Scientist: The starting design is a nanobody against a putative addiction module antidote protein from Pseudoduganella aquatica.

Target: MKIQLTEWDGSRYLQTREDVGLYLTACFTEGGSDAALLAQALDDIARSSGLAQLARESGIDAHELAQSLSPGGHPSFEAVLKLVNMLGLQFRIEPCAA

Starting design: QVQLVESGGGSVQAGGSLRLSCAASGQTSGILILGWFRQAPGKEREGVAALPTGSDNTYYADSVKGRFTVSLDNAKNTVYLQMNSLKPEDTALYYCAALAIVRGSDGSYRLYAYWGQGTQVTVSA

A model of the two together, with the target as the first chain:
């Protein structure tokens, strides 16, 4: 399938921890609570140099952090929460927009 | 659905300049990354420059650093590629591309890549 997601590898463009944070935020803002979209986004993040930077600056093994976000395509909520906290972000539960 | 409309391609002599434009329309609020790719005859398509929306951190291929500048006008959903000091090696079909969150036919949200038709840039020695 030449038009699949592999045609453009988004992970190459997530070069800093700020890029990772903006990418993740946009997926929640624009994609709602869609679990499959989040899994795609986390796979891109896991392969990015931006996540490697985040891991290094946080004193965490980059390979281990990356594997936690893409374990067979089903990351745990614990892994997502850890990432969100490491990025200096937090979840808020709000009613869906209109 | 995201639509990309390119303009600005053409022929110039080496050392010259061109400015490419790409206007995005459709579900543009879901665009995460906008950028430019190129494909020369007999070569693989390569990324030239890209900008995550909302970020100042720009990607450039090594072969164009210092000569090309990508910029984004968020109000117009338009990405630009200013190409200076052009070389014959820059001759290629240049594509605008967007990585965007869109709602699929099954109602779920997915990341999709969208491409313009390509605009030819020819640089003569």

How does it sit?

Colleague: Every structure and binding outcome here is a computational prediction, not a measurement. Numbering is sequential along each chain and follows no antibody scheme.

The binder's Ile33, Phe37, Ala97, Leu99 and Ala113 gather around target Trp8. In CDR2, Ala50 and Tyr59 lie against target Tyr13, while Ser55 and Asn57 hydrogen-bond to target Asp19. CDR3 reaches target Leu37 through Ile101, Tyr109 and Leu111.

Scientist: What does the binder mutation Tyr112Thr do?

Colleague: Tyr112, in CDR3, has no lasting target contact. Predicted binding is essentially unchanged. Threonine makes none either, and although binder Arg110 loses its salt bridge to target Asp34 and binder Leu111 its backbone hydrogen bond to target Gln40, there is no clear cost. The starting design stays.

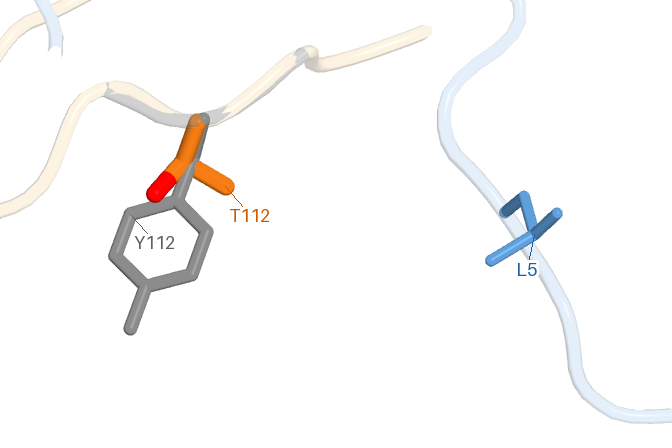
Tyr112Thr near target Leu5, with the old side chain gray, the new one orange and target residues blue. The close-ups each come from a single predicted structure, whose polar contacts are dashed; the text counts only contacts that most of the models share.

Scientist: And Ala98Gly, where CDR3 grazes target Trp8?

Colleague: The predicted effect is neutral, and alanine stays. Glycine grazes the same ring, suggesting the methyl group adds little.

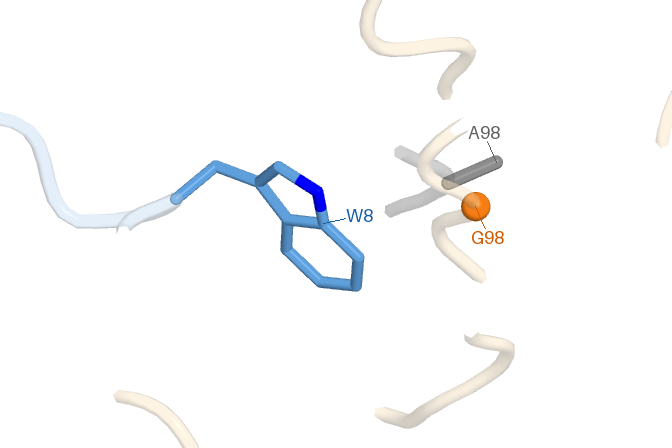
Ala98Gly beside target Trp8.

Scientist: What about Leu111Pro?

Colleague: The leucine rests on target Leu37 and Gln40, and its backbone hydrogen-bonds to that glutamine. The mutant is predicted to bind far more weakly. No reliable pose emerges, but proline is shorter, constrains the backbone and lacks an amide hydrogen, any of which could spoil this fit.

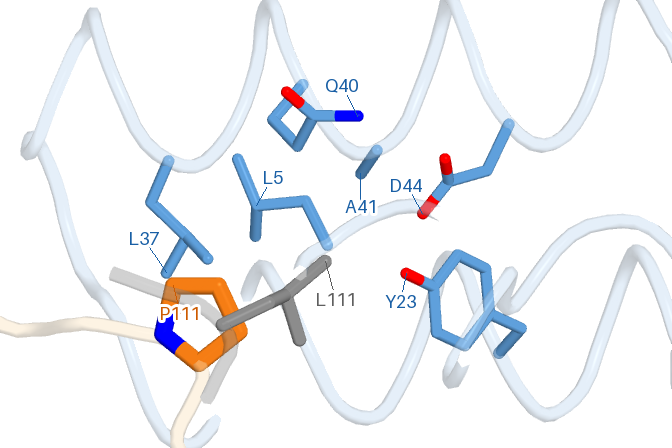
Leu111Pro with target Leu37, Gln40 and Ala41.

Scientist: How does Ala100Ser/Gly104Leu/Tyr109Thr fare in CDR3?

Colleague: Of these, only Tyr109 steadily touches the target, lying on its Gly31, Asp34 and Leu37 with a backbone hydrogen bond to the aspartate. The predicted effect is positive, making this the best design so far. Threonine keeps those contacts and adds a hydrogen bond to the backbone of target Gly31, while binder Ile33 reaches target Tyr23. A short hydroxyl side chain may suit that spot. Ser100 and Leu104 make no steady contact, but their contributions cannot be separated out.

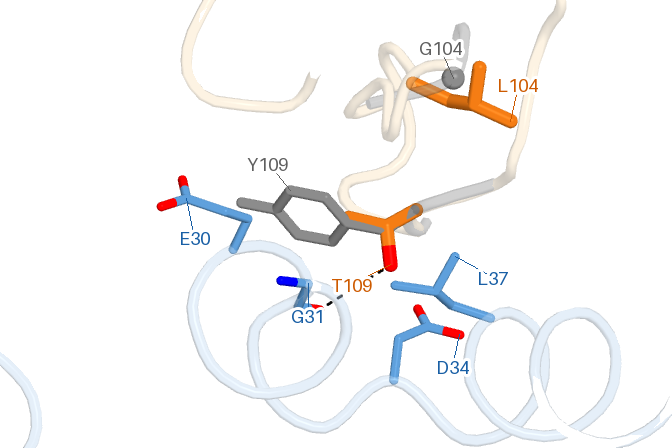
Tyr109Thr and Gly104Leu with target Gly31, Asp34 and Leu37.

Scientist: On that design, what about Pro52Asn/Leu99Glu/Thr109Arg?

Colleague: Pro52 brushes target Tyr13 and Asp19, Leu99 lies against target Trp8 and Tyr23, and Thr109 sits as just described. Predicted binding hardly changes, so none is kept. Glu99 hydrogen-bonds to both its aromatic neighbours but approaches the like charge of target Asp44. Arg109 bonds to the target backbone at Glu30 instead of Gly31 and leaves target Leu37, while Asn52 only skims target Asp19. Gains and losses may cancel.

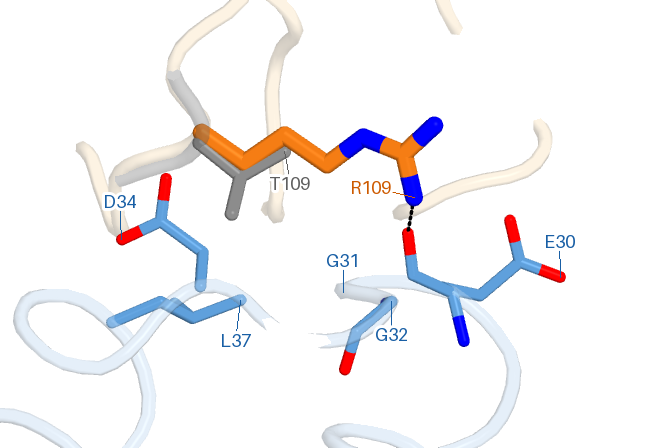
Thr109Arg with target Glu30, Gly31, Asp34 and Leu37.

Scientist: And Gly54Leu, in CDR2?

Colleague: The glycine just reaches target Leu22. This mutant is predicted to bind more weakly than the best design so far. Leucine only brushes target Leu22 and Ala26. Binder Asn57 gains contacts, but binder Ile33 leaves target Tyr23 and binder Arg110 loses its salt bridge. The loop may need glycine's flexibility.

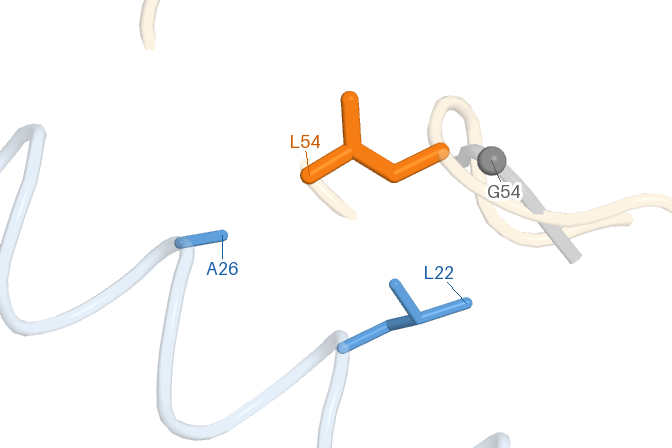
Gly54Leu near target Leu22 and Ala26.

Scientist: What happens with Ile33Trp?

Colleague: This CDR1 isoleucine nestles among target Trp8, Tyr13 and Tyr23. The predicted effect is strongly negative. There is no dependable pose to inspect, but an indole is probably too large for a space already lined with rings.

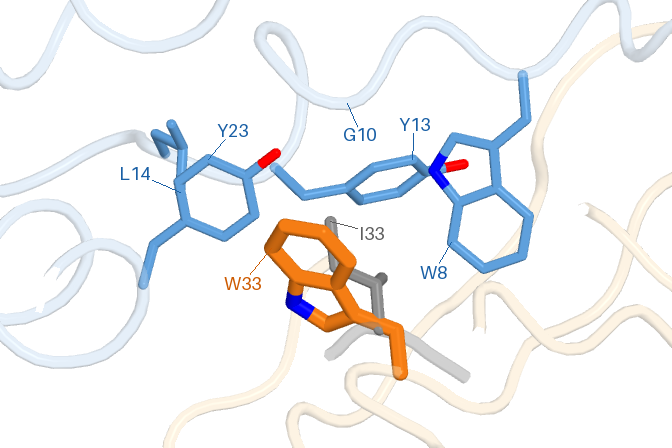
Ile33Trp among target Trp8, Tyr13 and Tyr23.

Scientist: What about Leu99Glu/Tyr112Thr?

Colleague: Leu99 touches target Trp8 and Tyr23, and Tyr112 has no steady partner. The pair is predicted to bind more tightly and joins the best design so far. Glu99 keeps the packing and hydrogen-bonds to both residues, which may outweigh repulsion from target Asp44. Thr112 stays unengaged. Binder Leu111 gains target Ala41, although binder Tyr59 and Arg110 lose polar links to target Arg12 and Asp34. Both mutations appear in earlier neutral mutants, so the credit belongs to the combination.

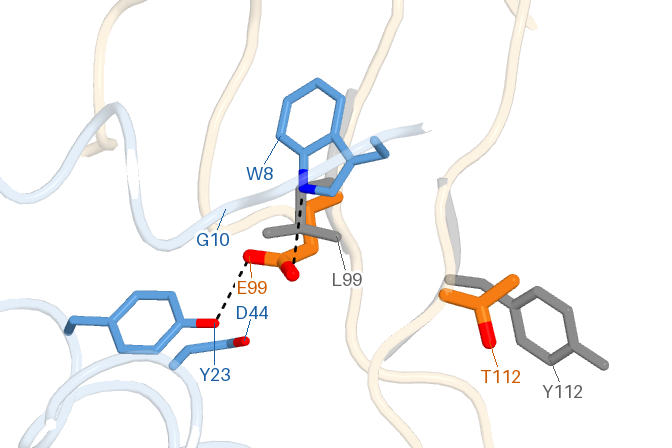
Leu99Glu and Tyr112Thr with target Trp8, Tyr23 and Asp44.

Scientist: And Asp56Gly?

Colleague: This CDR2 aspartate has no stable contact with the target. The predicted effect is positive, and the mutation is carried forward. Glycine makes no contact either, but neighbouring Ser55 settles against target Glu18 and Asp19, and binder Ser29 hydrogen-bonds to target Glu30. Removing a negative charge near an acidic patch plausibly helps, as might a freer backbone.

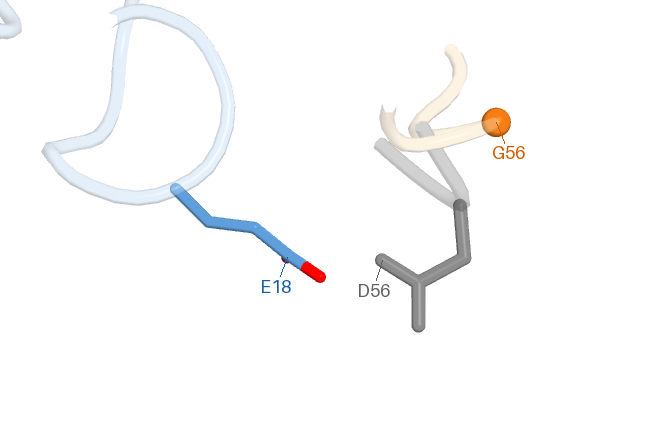
Asp56Gly near target Glu18.

Scientist: How about Ser55Arg/Ile101Met/Leu111Trp?

Colleague: Ser55 lies on that acidic patch, Ile101 on target Cys27, Glu30 and Leu37, and Leu111 on target Leu37, Gln40 and Ala41. Compared with the best design so far, the mutant is predicted to bind much more weakly. It cannot be placed with confidence. Every replacement is larger or longer, so crowding is plausible, though no single culprit can be named.

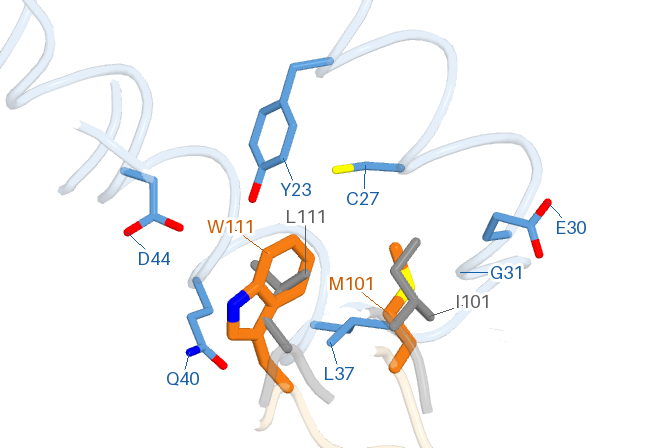
Leu111Trp and Ile101Met with target Cys27, Glu30, Leu37 and Gln40.

Scientist: What does Ala50Lys/Ser55Thr/Tyr114Arg do?

Colleague: Ala50 touches target Tyr13, Ser55 hydrogen-bonds to target Asp19, and Tyr114 has no regular partner. Here the predicted effect is very negative. Lys50 adds a hydrogen bond to the backbone of target Tyr13, but Thr55 merely grazes target Leu22, binder Asn57 loses its bond to target Asp19, and Arg114 stays unengaged. CDR2 seems dislodged from the acidic patch despite the added positive charge.

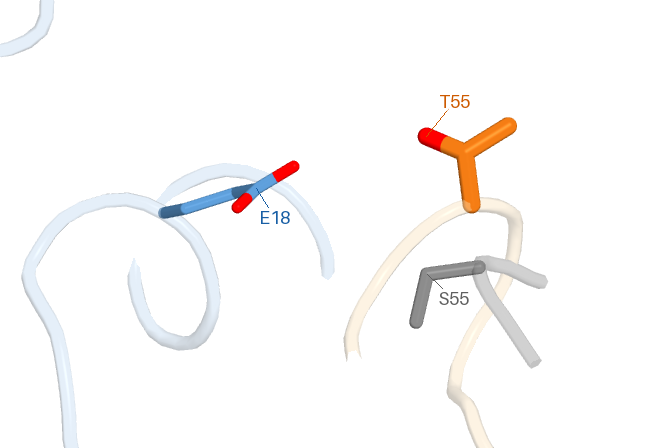
Ser55Thr near target Glu18, with the old binder overlaid on the new pose.

Scientist: And Pro52Tyr/Ala97Val/Ala113Thr?

Colleague: Pro52 now rests on target Asp19, and both alanines on target Trp8. The mutant is predicted to bind far more weakly. Tyr52 moves to target Leu22 and Tyr23, bonding to the latter's backbone, while Val97 and Thr113 still touch the tryptophan. Binder Ile33 loses target Gly10 and Tyr23, so the combined bulk may disturb a close fit.

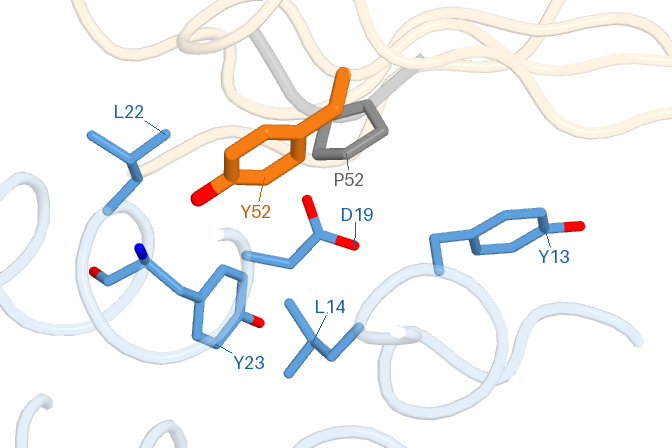
Pro52Tyr with target Asp19, Leu22 and Tyr23.

Scientist: What about Leu32Ile/Asn57Ser?

Colleague: Leu32, in CDR1, lies against target Tyr23, and Asn57 hydrogen-bonds to target Glu18 and Asp19. A large negative effect is predicted. Ile32 keeps its contact, and Ser57 touches target Gln15 and bonds to target Asp19, but not to the glutamate. Binder Ser29 and Ile33 also lose contacts. Serine's shorter reach or isoleucine's different branching could be responsible.

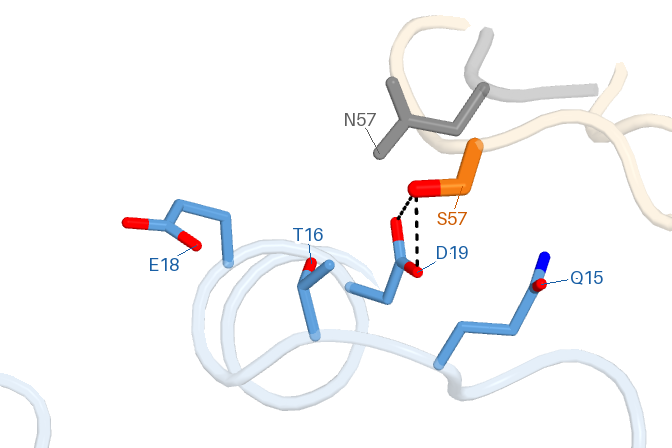
Asn57Ser with target Gln15, Glu18 and Asp19.

Scientist: How does Ser55Arg/Thr109Ile/Leu111Val fare?

Colleague: Ser55 meets target Glu18 and Asp19, Thr109 now hydrogen-bonds to target Asp34, and Leu111 spans target Leu37, Gln40 and Ala41. This one is predicted to bind much more weakly. Arg55 forms a salt bridge with the glutamate but leaves target Asp19. Ile109 packs nearby without a hydroxyl to offer. Val111 keeps its backbone bond but lies only against target Leu37. The salt bridge apparently cannot repay these losses.

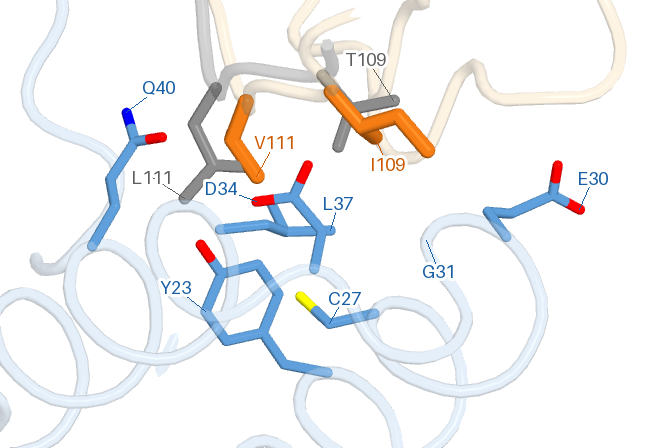
Leu111Val and Thr109Ile with target Asp34, Leu37 and Gln40.

Scientist: And Pro52Lys, where the proline rests on target Asp19?

Colleague: The predicted effect is negative. Lysine forms a salt bridge with that aspartate and hydrogen-bonds to target Gln15 and the backbone of target Tyr13, so its own contacts don't explain the result. Binder Ile33 and Ser55 lose some packing, which hints at a cost elsewhere.

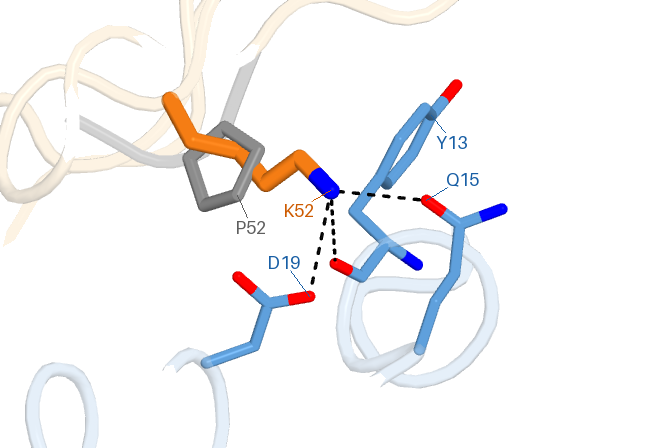
Pro52Lys with target Tyr13, Gln15 and Asp19.

Scientist: What happens with Ser55His/Ile101Asn/Ala113Tyr?

Colleague: Ser55 sits on the acidic patch, Ile101 on target Cys27, Glu30 and Leu37, and Ala113 on target Trp8. Together, the mutations have a strongly negative predicted effect. His55 shifts to target Leu22, Asn101 loses target Cys27, and Tyr113 stays on the tryptophan. Losing serine's hydrogen bond and putting an amide in a largely nonpolar contact may both contribute.

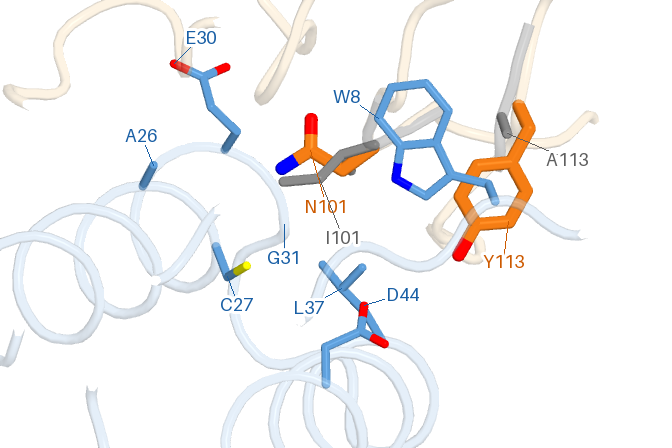
Ile101Asn and Ala113Tyr with target Trp8, Cys27, Glu30 and Leu37.

Scientist: And Gly35Leu/Asn57Arg?

Colleague: Gly35, in CDR1, has no persistent contact, while Asn57 bonds to target Glu18 and Asp19. The mutant is predicted to bind far more weakly. Leu35 reaches target Trp8 and Tyr13, but Arg57 only skims target Thr16, and binder Ser55 no longer packs against the acidic patch. Arginine may be too long there, or leucine may shift the binder.

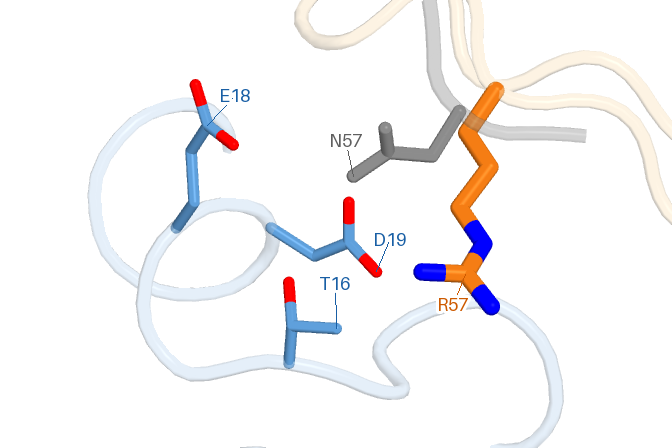
Asn57Arg with target Thr16, Glu18 and Asp19.

Scientist: Which design is best overall?

Colleague: The one carrying Asp56Gly/Leu99Glu/Ala100Ser/Gly104Leu/Tyr109Thr/Tyr112Thr. It is predicted to bind far more tightly than the start, with a confidently modelled interface.

Its sequence: QVQLVESGGGSVQAGGSLRLSCAASGQTSGILILGWFRQAPGKEREGVAALPTGSGNTYYADSVKGRFTVSLDNAKNTVYLQMNSLKPEDTALYYCAAESIVRLSDGSTRLTAYWGQGTQVTVSA

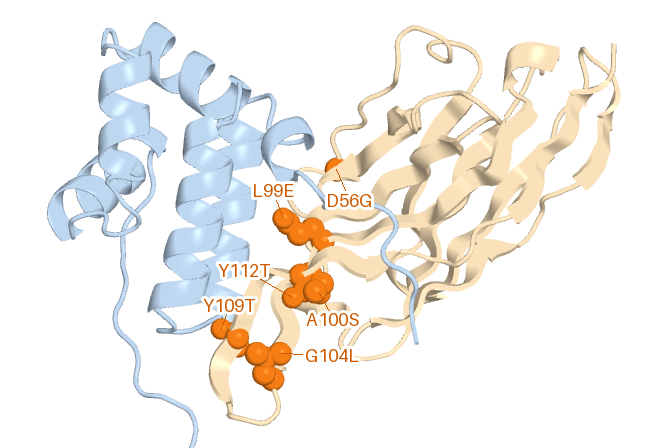
The whole final complex, with the target pale blue, the binder pale orange and side chains that differ from the start as orange spheres.

Scientist: So what does this target want from a binder?

Colleague: The predictions favor a close fit around target Trp8, Tyr13 and Tyr23, supplied by binder Leu32, Ile33, Phe37 and small alanines at 50, 97 and 113. Binder Glu99, paired with Thr112, suits this aromatic patch, where it can both pack and hydrogen-bond. Around target Leu37, they favor aliphatic Ile101 and Leu111 on the binder, with Thr109 offering a hydroxyl and Arg110 a positive charge to target Asp34. At target Glu18 and Asp19, they favor the binder's short, neutral hydrogen-bond donors Ser55 and Asn57, with glycines at 54 and 56.

They argue against tryptophan at binder position 33, proline at 111, leucine at 54, lysine at 52 and aspartate at 56. Every mutant that replaces binder Ser55 or Asn57 is also predicted to bind far more weakly, though each carries other mutations too. Even on this acidic surface, the predictions favor preserving the existing fit over gaining a salt bridge at its expense.